# Reshaping a nanobody against a multiubiquitin domain-containing protein

A phenylalanine on a β-strand, flanked by aspartates and valines, marked the site on our target, a multiubiquitin domain-containing protein from Pseudomonadota. The binder was a 121-residue nanobody.

Target sequence: MMSEHAKHQTRIHIDQKAYESPNPTTGADFYDLAHLHGNHVLYREVSGDHEDELVRIDAAEIHLKEDEHFYTGKPPEWYHVVTINTDDFVVDHESMTFAEIVNLAFPQPPTGLDPKFTISFEHAESKPHHGDLPENGAITIKKNGTIIDVAHSNRS

Starting nanobody: QVQLVETGGGLVQPGGSLRLSCAASGFTFSSANMGWARQVPGKGLEWVSYIYSGGTTYYQDSVKGRFTISRDNAKSTVYLQMNSLKPEDTAVYYCATGQVVGSLGAERISWGQGTQVTVSS

In silico complex, binder last:
């Protein structure tokens, strides 16, 4: 029942049960909503060829869509370690897009107008195992050992 | 200026136990994810265990039931209790902290200097 005094909320489904959640919410609040304690975690169902998304309890913001589906399960067994330029990252998924890799390498946009990024990689799990990543592409990284180099220049 | 200092490594016989400690400074420890990785001579780096700020833990299959990760936020310290040690556990063990970057489940890793664990008769 909606009343003028009720906050607008987003309906979502966890383990096939409907819940109403503030939107956005936090990881801690979402786990509380699910009554989830201990070592089980929530996954967001994701369409396409990507793995379902782990909902992290330490997330600052979780944006919801009406009637999204979530489920509980065991935590991931092992995370992927990837080197991007000179920094090591751990990620909770293995498919990484061009845009994501750029954002990790350069969380602040480079100065100048219309920067162009180029990405090369080695030791990917996907084929080809090394090469250049096009702007609309993605690679599957190994549990560790995948190396990614990101460069930029200004477009003329 | 993240600093991670590992202690507690050493030589131990098979079946023995060690407790590694990692004292952390230079960041808000209670909000950080922490973990242990190891490097076996001649092999690549492998994750051993990870503990999120909220307390969720992960273990490599080969150490489940033998190793326990824990954290003490008041002391800004993460521990790895290693029981029933085997020769294949011989490695340099590195403490790590993960700093969340962006919204896609990615963390930048900072490493300690490592502590040697040798399991040998």
């Amino acid at each position: 029942m909606m009343s003028e005094h009720a906050k607008h909320q987003t309906r979502i489904h966890i383990d096939q049960k409907a819940y109403e959640s503030p939107n956005p919410t936090t990881g801690a609040d979402f786990y509380d909503l699910a009554h989830l304690h201990g070592n089980h975690v929530l996954y967001r169902e994701v369409s396409g060829d990507h793995e379902d998304e782990l909902v992290r309890i330490d997330a600052a913001e979780i944006h919801l869509k009406e009637d999204e589906h979530f489920y509980t399960g065991k935590p991931p067994e092992w995370y992927h370690v990837v080197t991007i330029n000179t920094d090591d990252f751990v990620v909770d998924h293995e498919s990484m897009t061009f845009a994501e890799i750029v954002n990790l390498a350069f969380p602040q946009p480079p100065t100048g107008l219309d920067p162009k990024f180029t990405i090369s990689f080695e030791h990917a799990e996907s084929k080809p195992h090394h090469g250049d990543l096009p702007e609309n592409g993605a690679i599957t990284i190994k549990k560790n050992g995948t190396i990614i180099d990101v460069a930029h220049s200004n477009r003329s | 200026q993240v600093q991670l200092v590992e202690t507690g490594g050493g030589l131990v016989q098979p079946g023995g136990s060690l407790r590694l400690s990692c004292a952390a400074s230079g960041f808000t420890f209670s909000s950080a994810n922490m973990g242990w990785a190891r490097q076996v001579p001649g092999k690549g780096l492998e994750w051993v265990s990870y503990i999120y700020s909220g307390g969720t833990t992960y273990y490599q299959d080969s150490v489940k039931g033998r190793f326990t990760i824990s954290r003490d936020n008041a002391k800004s310290t993460v521990y790895l209790q290693m029981n029933s040690l085997k020769p294949e556990d011989t490695a340099v063990y590195y403490c790590a902290t993960g700093q969340v970057v962006g919204s896609l489940g990615a963390e930048r890793i900072s490493w300690g200097q490592g502590t040697q664990v040798t399991v040998s008769s």

Every structure here was modelled, and every binding outcome was predicted from those models, not measured. Numbering is sequential along each chain, not an antibody scheme.

Initially, the binder's CDR3 lay alongside the target strand carrying that phenylalanine, Phe89. Binder Gly105, Glu107 and Ile109 made backbone hydrogen bonds with target Asp92, Val90 and Asp88, respectively. Each mutant was built from, and compared with, the best design so far, called the reference.

## Tyrosine 58 to isoleucine

Binder Tyr58, in CDR2, rested against target Pro75 and Tyr79. Isoleucine made predicted binding little different, and the reference stood. It kept both contacts, suggesting that the ring was dispensable, although binder Tyr52 lost its hydrogen bond to target Arg56.

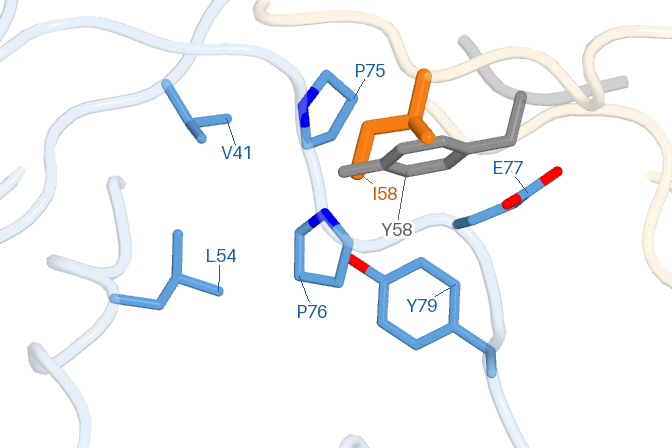
Tyrosine 58 to isoleucine near target Pro75 and Tyr79, with the old side chain gray, the new one orange and target residues blue. Here and below, any dashes link polar atoms that lie close in one sampled model; some don't hold up in repeat predictions, and the text doesn't count them.

## Threonine 57 to serine and tyrosine 59 to lysine

Neither CDR2 residue touched the target consistently. The pair was flagged as probably tighter in the model and became the reference. Binder Ser57 grazed target Asn39, Lys59 found no steady partner, and the bond from binder Tyr52 to target Arg56 disappeared. These contacts did not explain the gain.

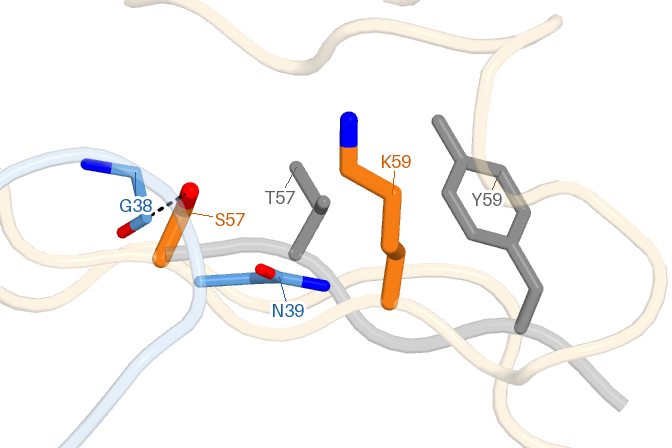
Threonine 57 to serine and tyrosine 59 to lysine, with target Gly38 and Asn39.

## Tyrosine 58 to isoleucine and leucine 104 to isoleucine

Binder Tyr58 now leaned on target Pro75, while binder Leu104, in CDR3, brushed target His93. Predicted affinity diminished, and both changes were dropped. The nanobody shifted, leaving its Ile58 without steady contact and its Ile104 only grazing target His93 and Glu100. The position 58 change had been neutral alone, so the pairing or the altered CDR2 neighbors may have mattered.

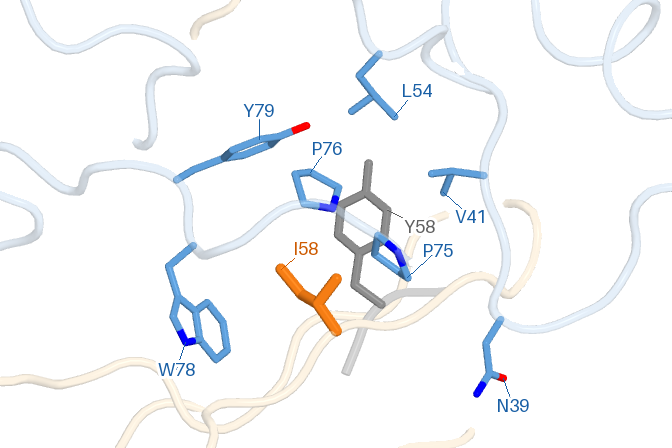
Tyrosine 58 to isoleucine, with target Pro75, Trp78 and Tyr79.

## Valine 101 to threonine

Binder Val101, in CDR3, sat against target Phe89 and Leu104. The computed effect of threonine on binding was favorable, and it was carried forward. Thr101 kept both contacts, and binder Ser103 settled against target Leu104, although binder Glu107 stopped packing against target Val90. Threonine keeps valine's branched shape with a hydroxyl replacing a methyl, which may have suited a partly exposed position.

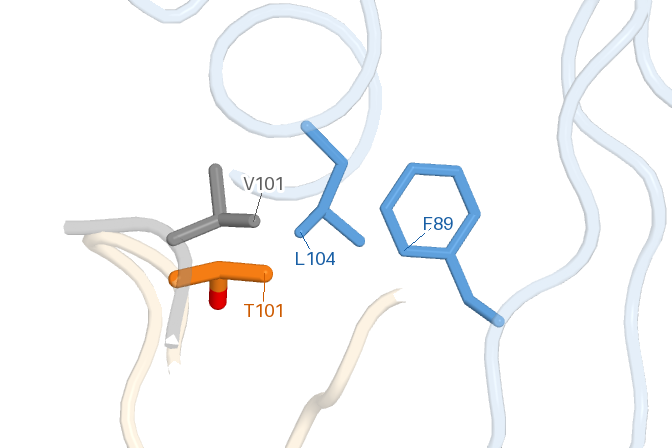
Valine 101 to threonine, with target Phe89 and Leu104.

## Tyrosine 50 to isoleucine and glycine 54 to valine

In CDR2, Tyr50 lay against target Glu77 and Trp78 and hydrogen-bonded to the latter's backbone; binder Gly54 had no steady partner. According to the prediction, this mutant bound about as well as the reference, which stayed. Ile50 kept only the Trp78 packing, while Val54 reached target Tyr31, Val41 and Ile57. Among other rearrangements, binder Glu107 traded its salt bridge with target Arg56 for contacts with Trp78. New hydrophobic packing perhaps offset the polar losses.

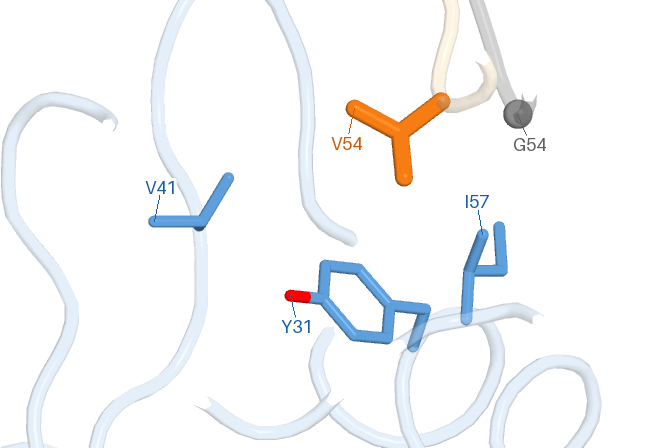
Glycine 54 to valine, with target Tyr31, Val41 and Ile57.

## Arginine 108 to leucine

Binder Arg108, in CDR3, formed a salt bridge with target Asp87 and lay against Phe89. When evaluated, leucine badly hurt predicted binding and was discarded. The model could no longer place the nanobody reliably. Leucine might cover an aromatic ring, but it lacks the reach and charge to pair with aspartate.

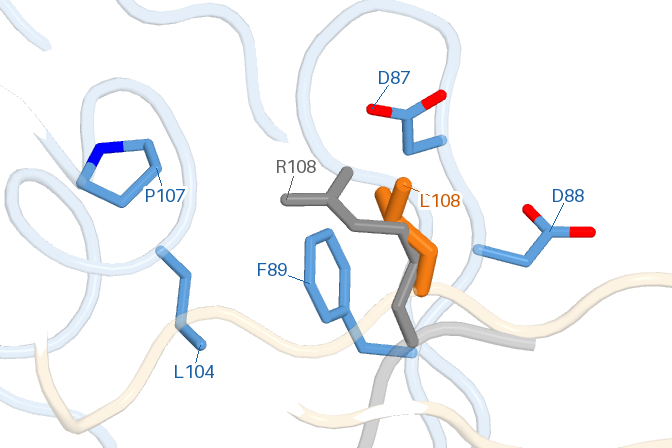
Arginine 108 to leucine, superimposed on the earlier pose, with target Asp87 and Phe89.

## Methionine 34 to alanine and arginine 108 to serine

Binder Met34, in CDR1, skimmed target Trp78, while Arg108 held target Asp87 and Phe89. These changes made predicted binding far worse, and neither was kept. No dependable complex emerged. Losing the arginine again was a plausible cause, though shrinking Met34, which usually faces the nanobody's core, could have contributed.

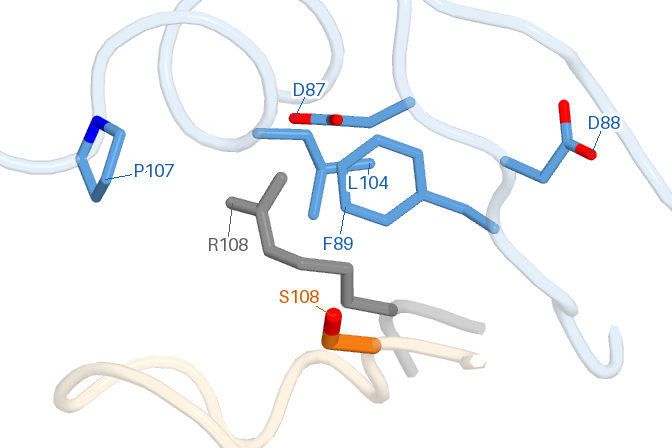
Arginine 108 to serine, superimposed on the earlier pose, with target Asp87 and Phe89.

## Threonine 101 to tyrosine and serine 103 to valine

Both CDR3 residues touched target Leu104, and Thr101 also met target Phe89. The prediction flagged this mutant as probably much looser, so the reference held. Val103 still reached target Leu104, but Tyr101 had no steady contact, and binder Ile109 and Thr56 lost target Val81 and Pro75, respectively. Tyrosine may have been too large for a spot that accepted valine and threonine, though it was not tested alone.

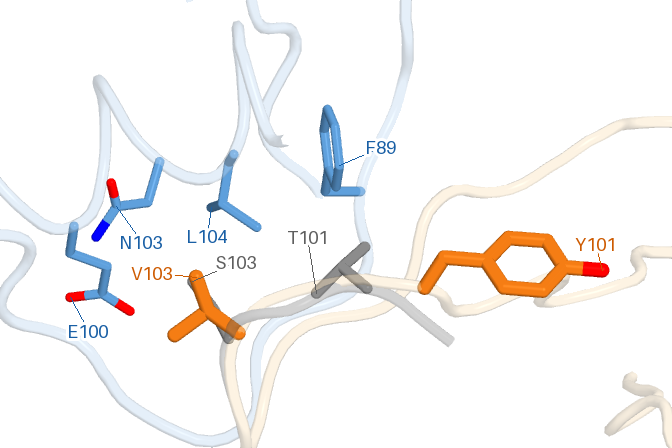
Threonine 101 to tyrosine and serine 103 to valine, with target Phe89 and Leu104.

## Serine 53 to arginine and alanine 106 to leucine

Ser53, in CDR2, had no lasting contact, whereas Ala106, in CDR3, nestled against target Leu104. Computed affinity fell steeply, and the pair was rejected. Without a reliable pose, I could only suspect that leucine crowded the space beside the target's helix; the arginine could also have been responsible.

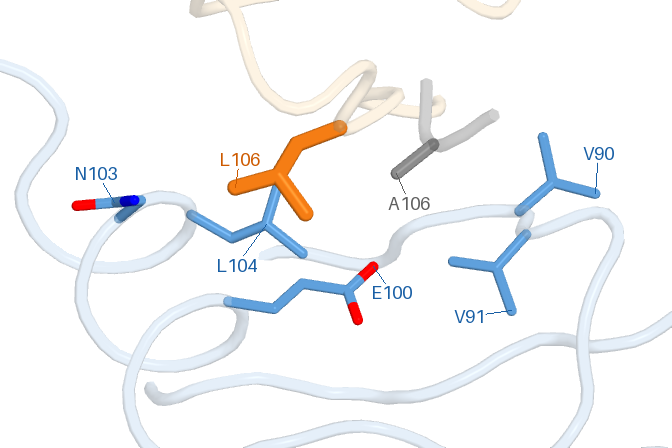
Alanine 106 to leucine, superimposed on the earlier pose, with target Val91, Glu100 and Leu104.

## Glutamate 107 and isoleucine 109 to phenylalanine

Besides their backbone pairing, binder Glu107 formed a salt bridge with target Arg56, and binder Ile109 fitted against target Val81, Asp88, Phe89 and Val90. The predicted effect on binding was severely detrimental, and the reference was unchanged. No convincing arrangement was found. The rings probably cost a charge pair and overfilled the space along the strand.

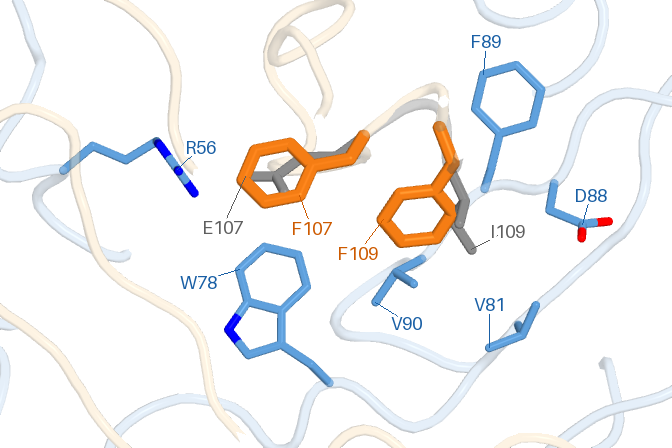
Glutamate 107 and isoleucine 109 to phenylalanine, with target Arg56, Val81 and Val90.

## Glycine 98 to threonine and leucine 104 to isoleucine

In CDR3, Gly98 just reached target Trp78, and binder Leu104 now rested on target Glu53. According to the prediction, this mutant bound better than the reference, and replaced it. Thr98 packed against target Val90, while Ile104 only brushed target His93; CDR2 lost some contact with target Pro75 and Glu77. Filling space beside Val90 seemed the likelier benefit, since Ile104 had also appeared in a poorer mutant, but neither change was isolated.

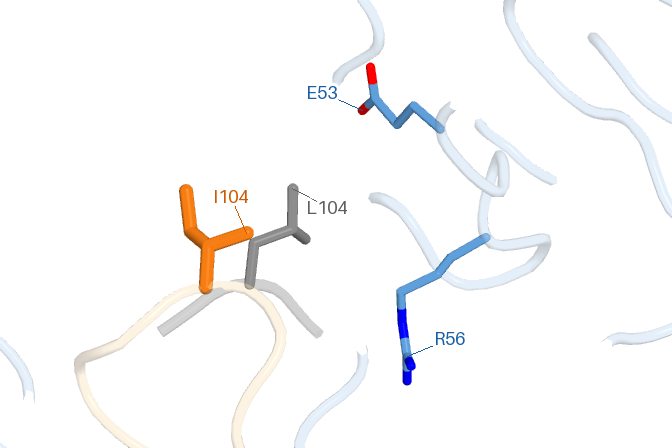
Leucine 104 to isoleucine, with target Glu53 and Arg56.

## Threonine 56 to arginine and isoleucine 109 to leucine

Binder Thr56, in CDR2, lightly touched target Gly38 and Ile57, while Ile109 gripped target Val81 and Asp88 through Val90. On evaluation, the pair greatly hurt modelled binding and was set aside. The nanobody moved, and neither new residue held a steady contact. Isoleucine's β-branching favors strands and may have been needed here, though the bulky arginine could share the blame.

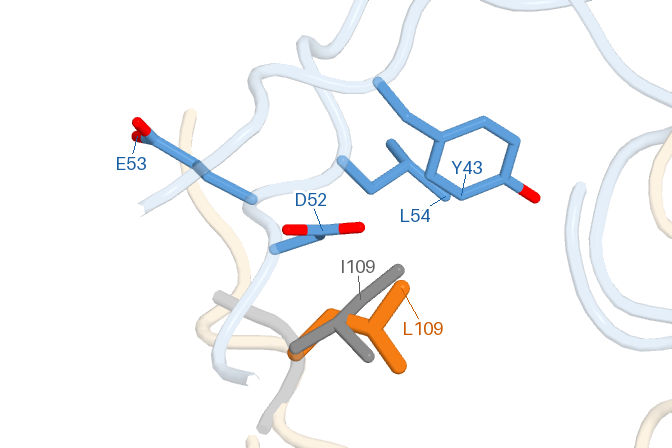
Isoleucine 109 to leucine, with the old binder superimposed on the new pose near target Tyr43, Glu53 and Leu54.

## Tyrosine 58 to leucine and glutamate 107 to phenylalanine

Binder Tyr58 met target Pro75, and binder Glu107 engaged target Arg56 and Val90. The changes made expected binding much worse and were not kept. In a shifted pose, Leu58 retained Pro75 and Phe107 retained the backbone bond to Val90, but the salt bridge vanished and binder Trp47 lost target Val81. Backbone pairing apparently could not compensate for the missing charge, although Leu58 may also have mattered.

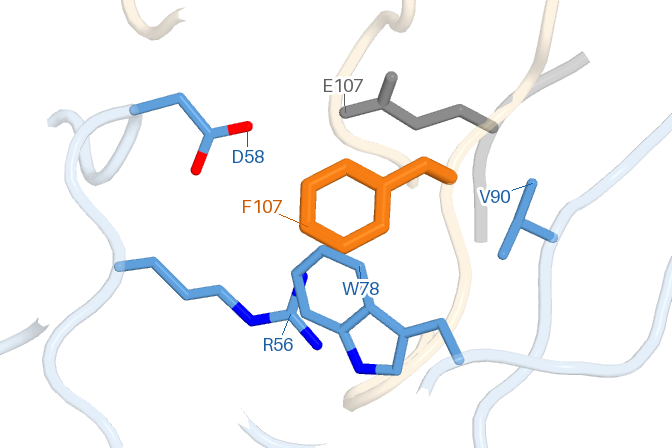
Glutamate 107 to phenylalanine, with target Arg56, Trp78 and Val90.

## Tyrosine 50 and threonine 56 to methionine

Binder Tyr50 lay on target Trp78, and binder Thr56 grazed target Gly38 and Ile57. The model flagged this mutant as probably indistinguishable from the reference, which remained. Met50 made no steady contact, but Met56 packed against target Val41 and Ile57, and binder Ser53 gained a hydrogen bond to target Asp58. Gains and losses in CDR2 seemed again to cancel.

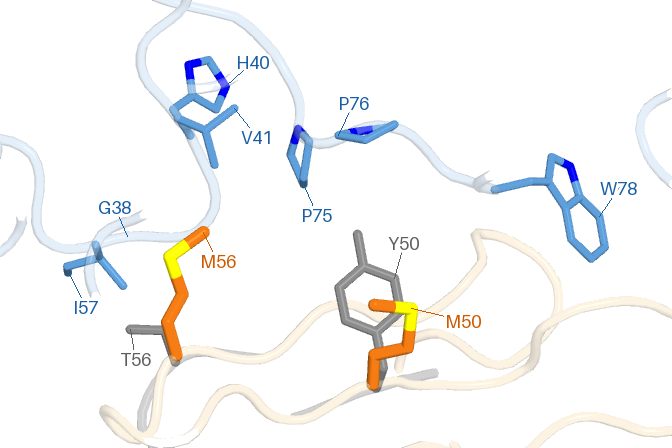
Tyrosine 50 and threonine 56 to methionine, with target Val41, Ile57 and Trp78.

## Glutamate 107 to isoleucine and isoleucine 109 to leucine

Both binder residues paired with the target strand, Glu107 also reaching target Arg56 and Ile109 target Val81. Predicted affinity diminished sharply, and the reference stood. The nanobody could not be positioned with confidence. Lost charge and altered branching were both plausible causes, consistent with the earlier mutants at these positions.

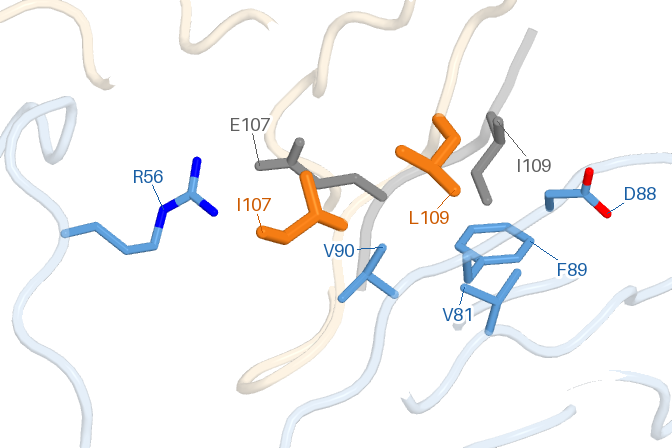
Glutamate 107 to isoleucine and isoleucine 109 to leucine, with target Arg56, Val81 and Val90.

## The final design and what the target favored

The best design carried threonine 57 to serine, tyrosine 59 to lysine, glycine 98 to threonine, valine 101 to threonine and leucine 104 to isoleucine. It was predicted to bind far better than the start, through a confidently modelled interface.

Final nanobody: QVQLVETGGGLVQPGGSLRLSCAASGFTFSSANMGWARQVPGKGLEWVSYIYSGGTSYKQDSVKGRFTISRDNAKSTVYLQMNSLKPEDTAVYYCATTQVTGSIGAERISWGQGTQVTVSS

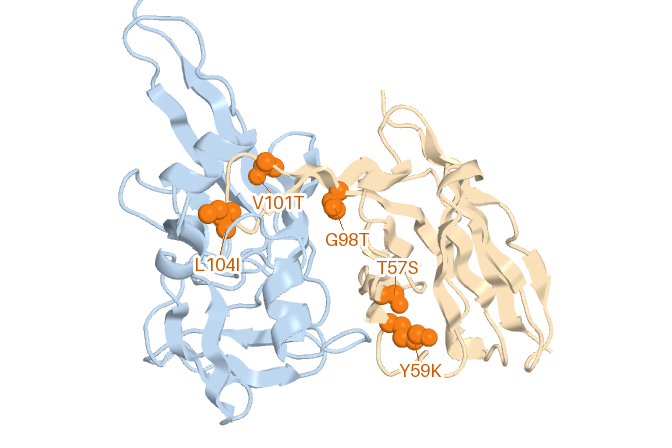
The final complex, with the target pale blue, the binder pale orange and side chains differing from the start as orange spheres.

The predictions favored a CDR3 paired with the target's backbone from Asp88 to Asp92. Its preferred side chains were glutamate at 107 for target Arg56, arginine at 108 for target Asp87 and Phe89, and isoleucine at 109 for target Val81 and Val90. Every mutant disturbing this trio fared far worse, though only Arg108 was changed alone. Framework Leu45, Trp47 and Trp111 added contacts but were never varied.

Around that core, the models favored compact binder residues: threonine at 101 against target Phe89 and Leu104 and, less certainly, threonine at 98, serine at 103 and alanine at 106. CDR2 was more forgiving, but added hydrophobic contact there, paired with replacing Tyr50, brought no net gain. The predictions argued against bulky residues facing the target's helix, and against trading CDR3's salt bridges for hydrophobic side chains.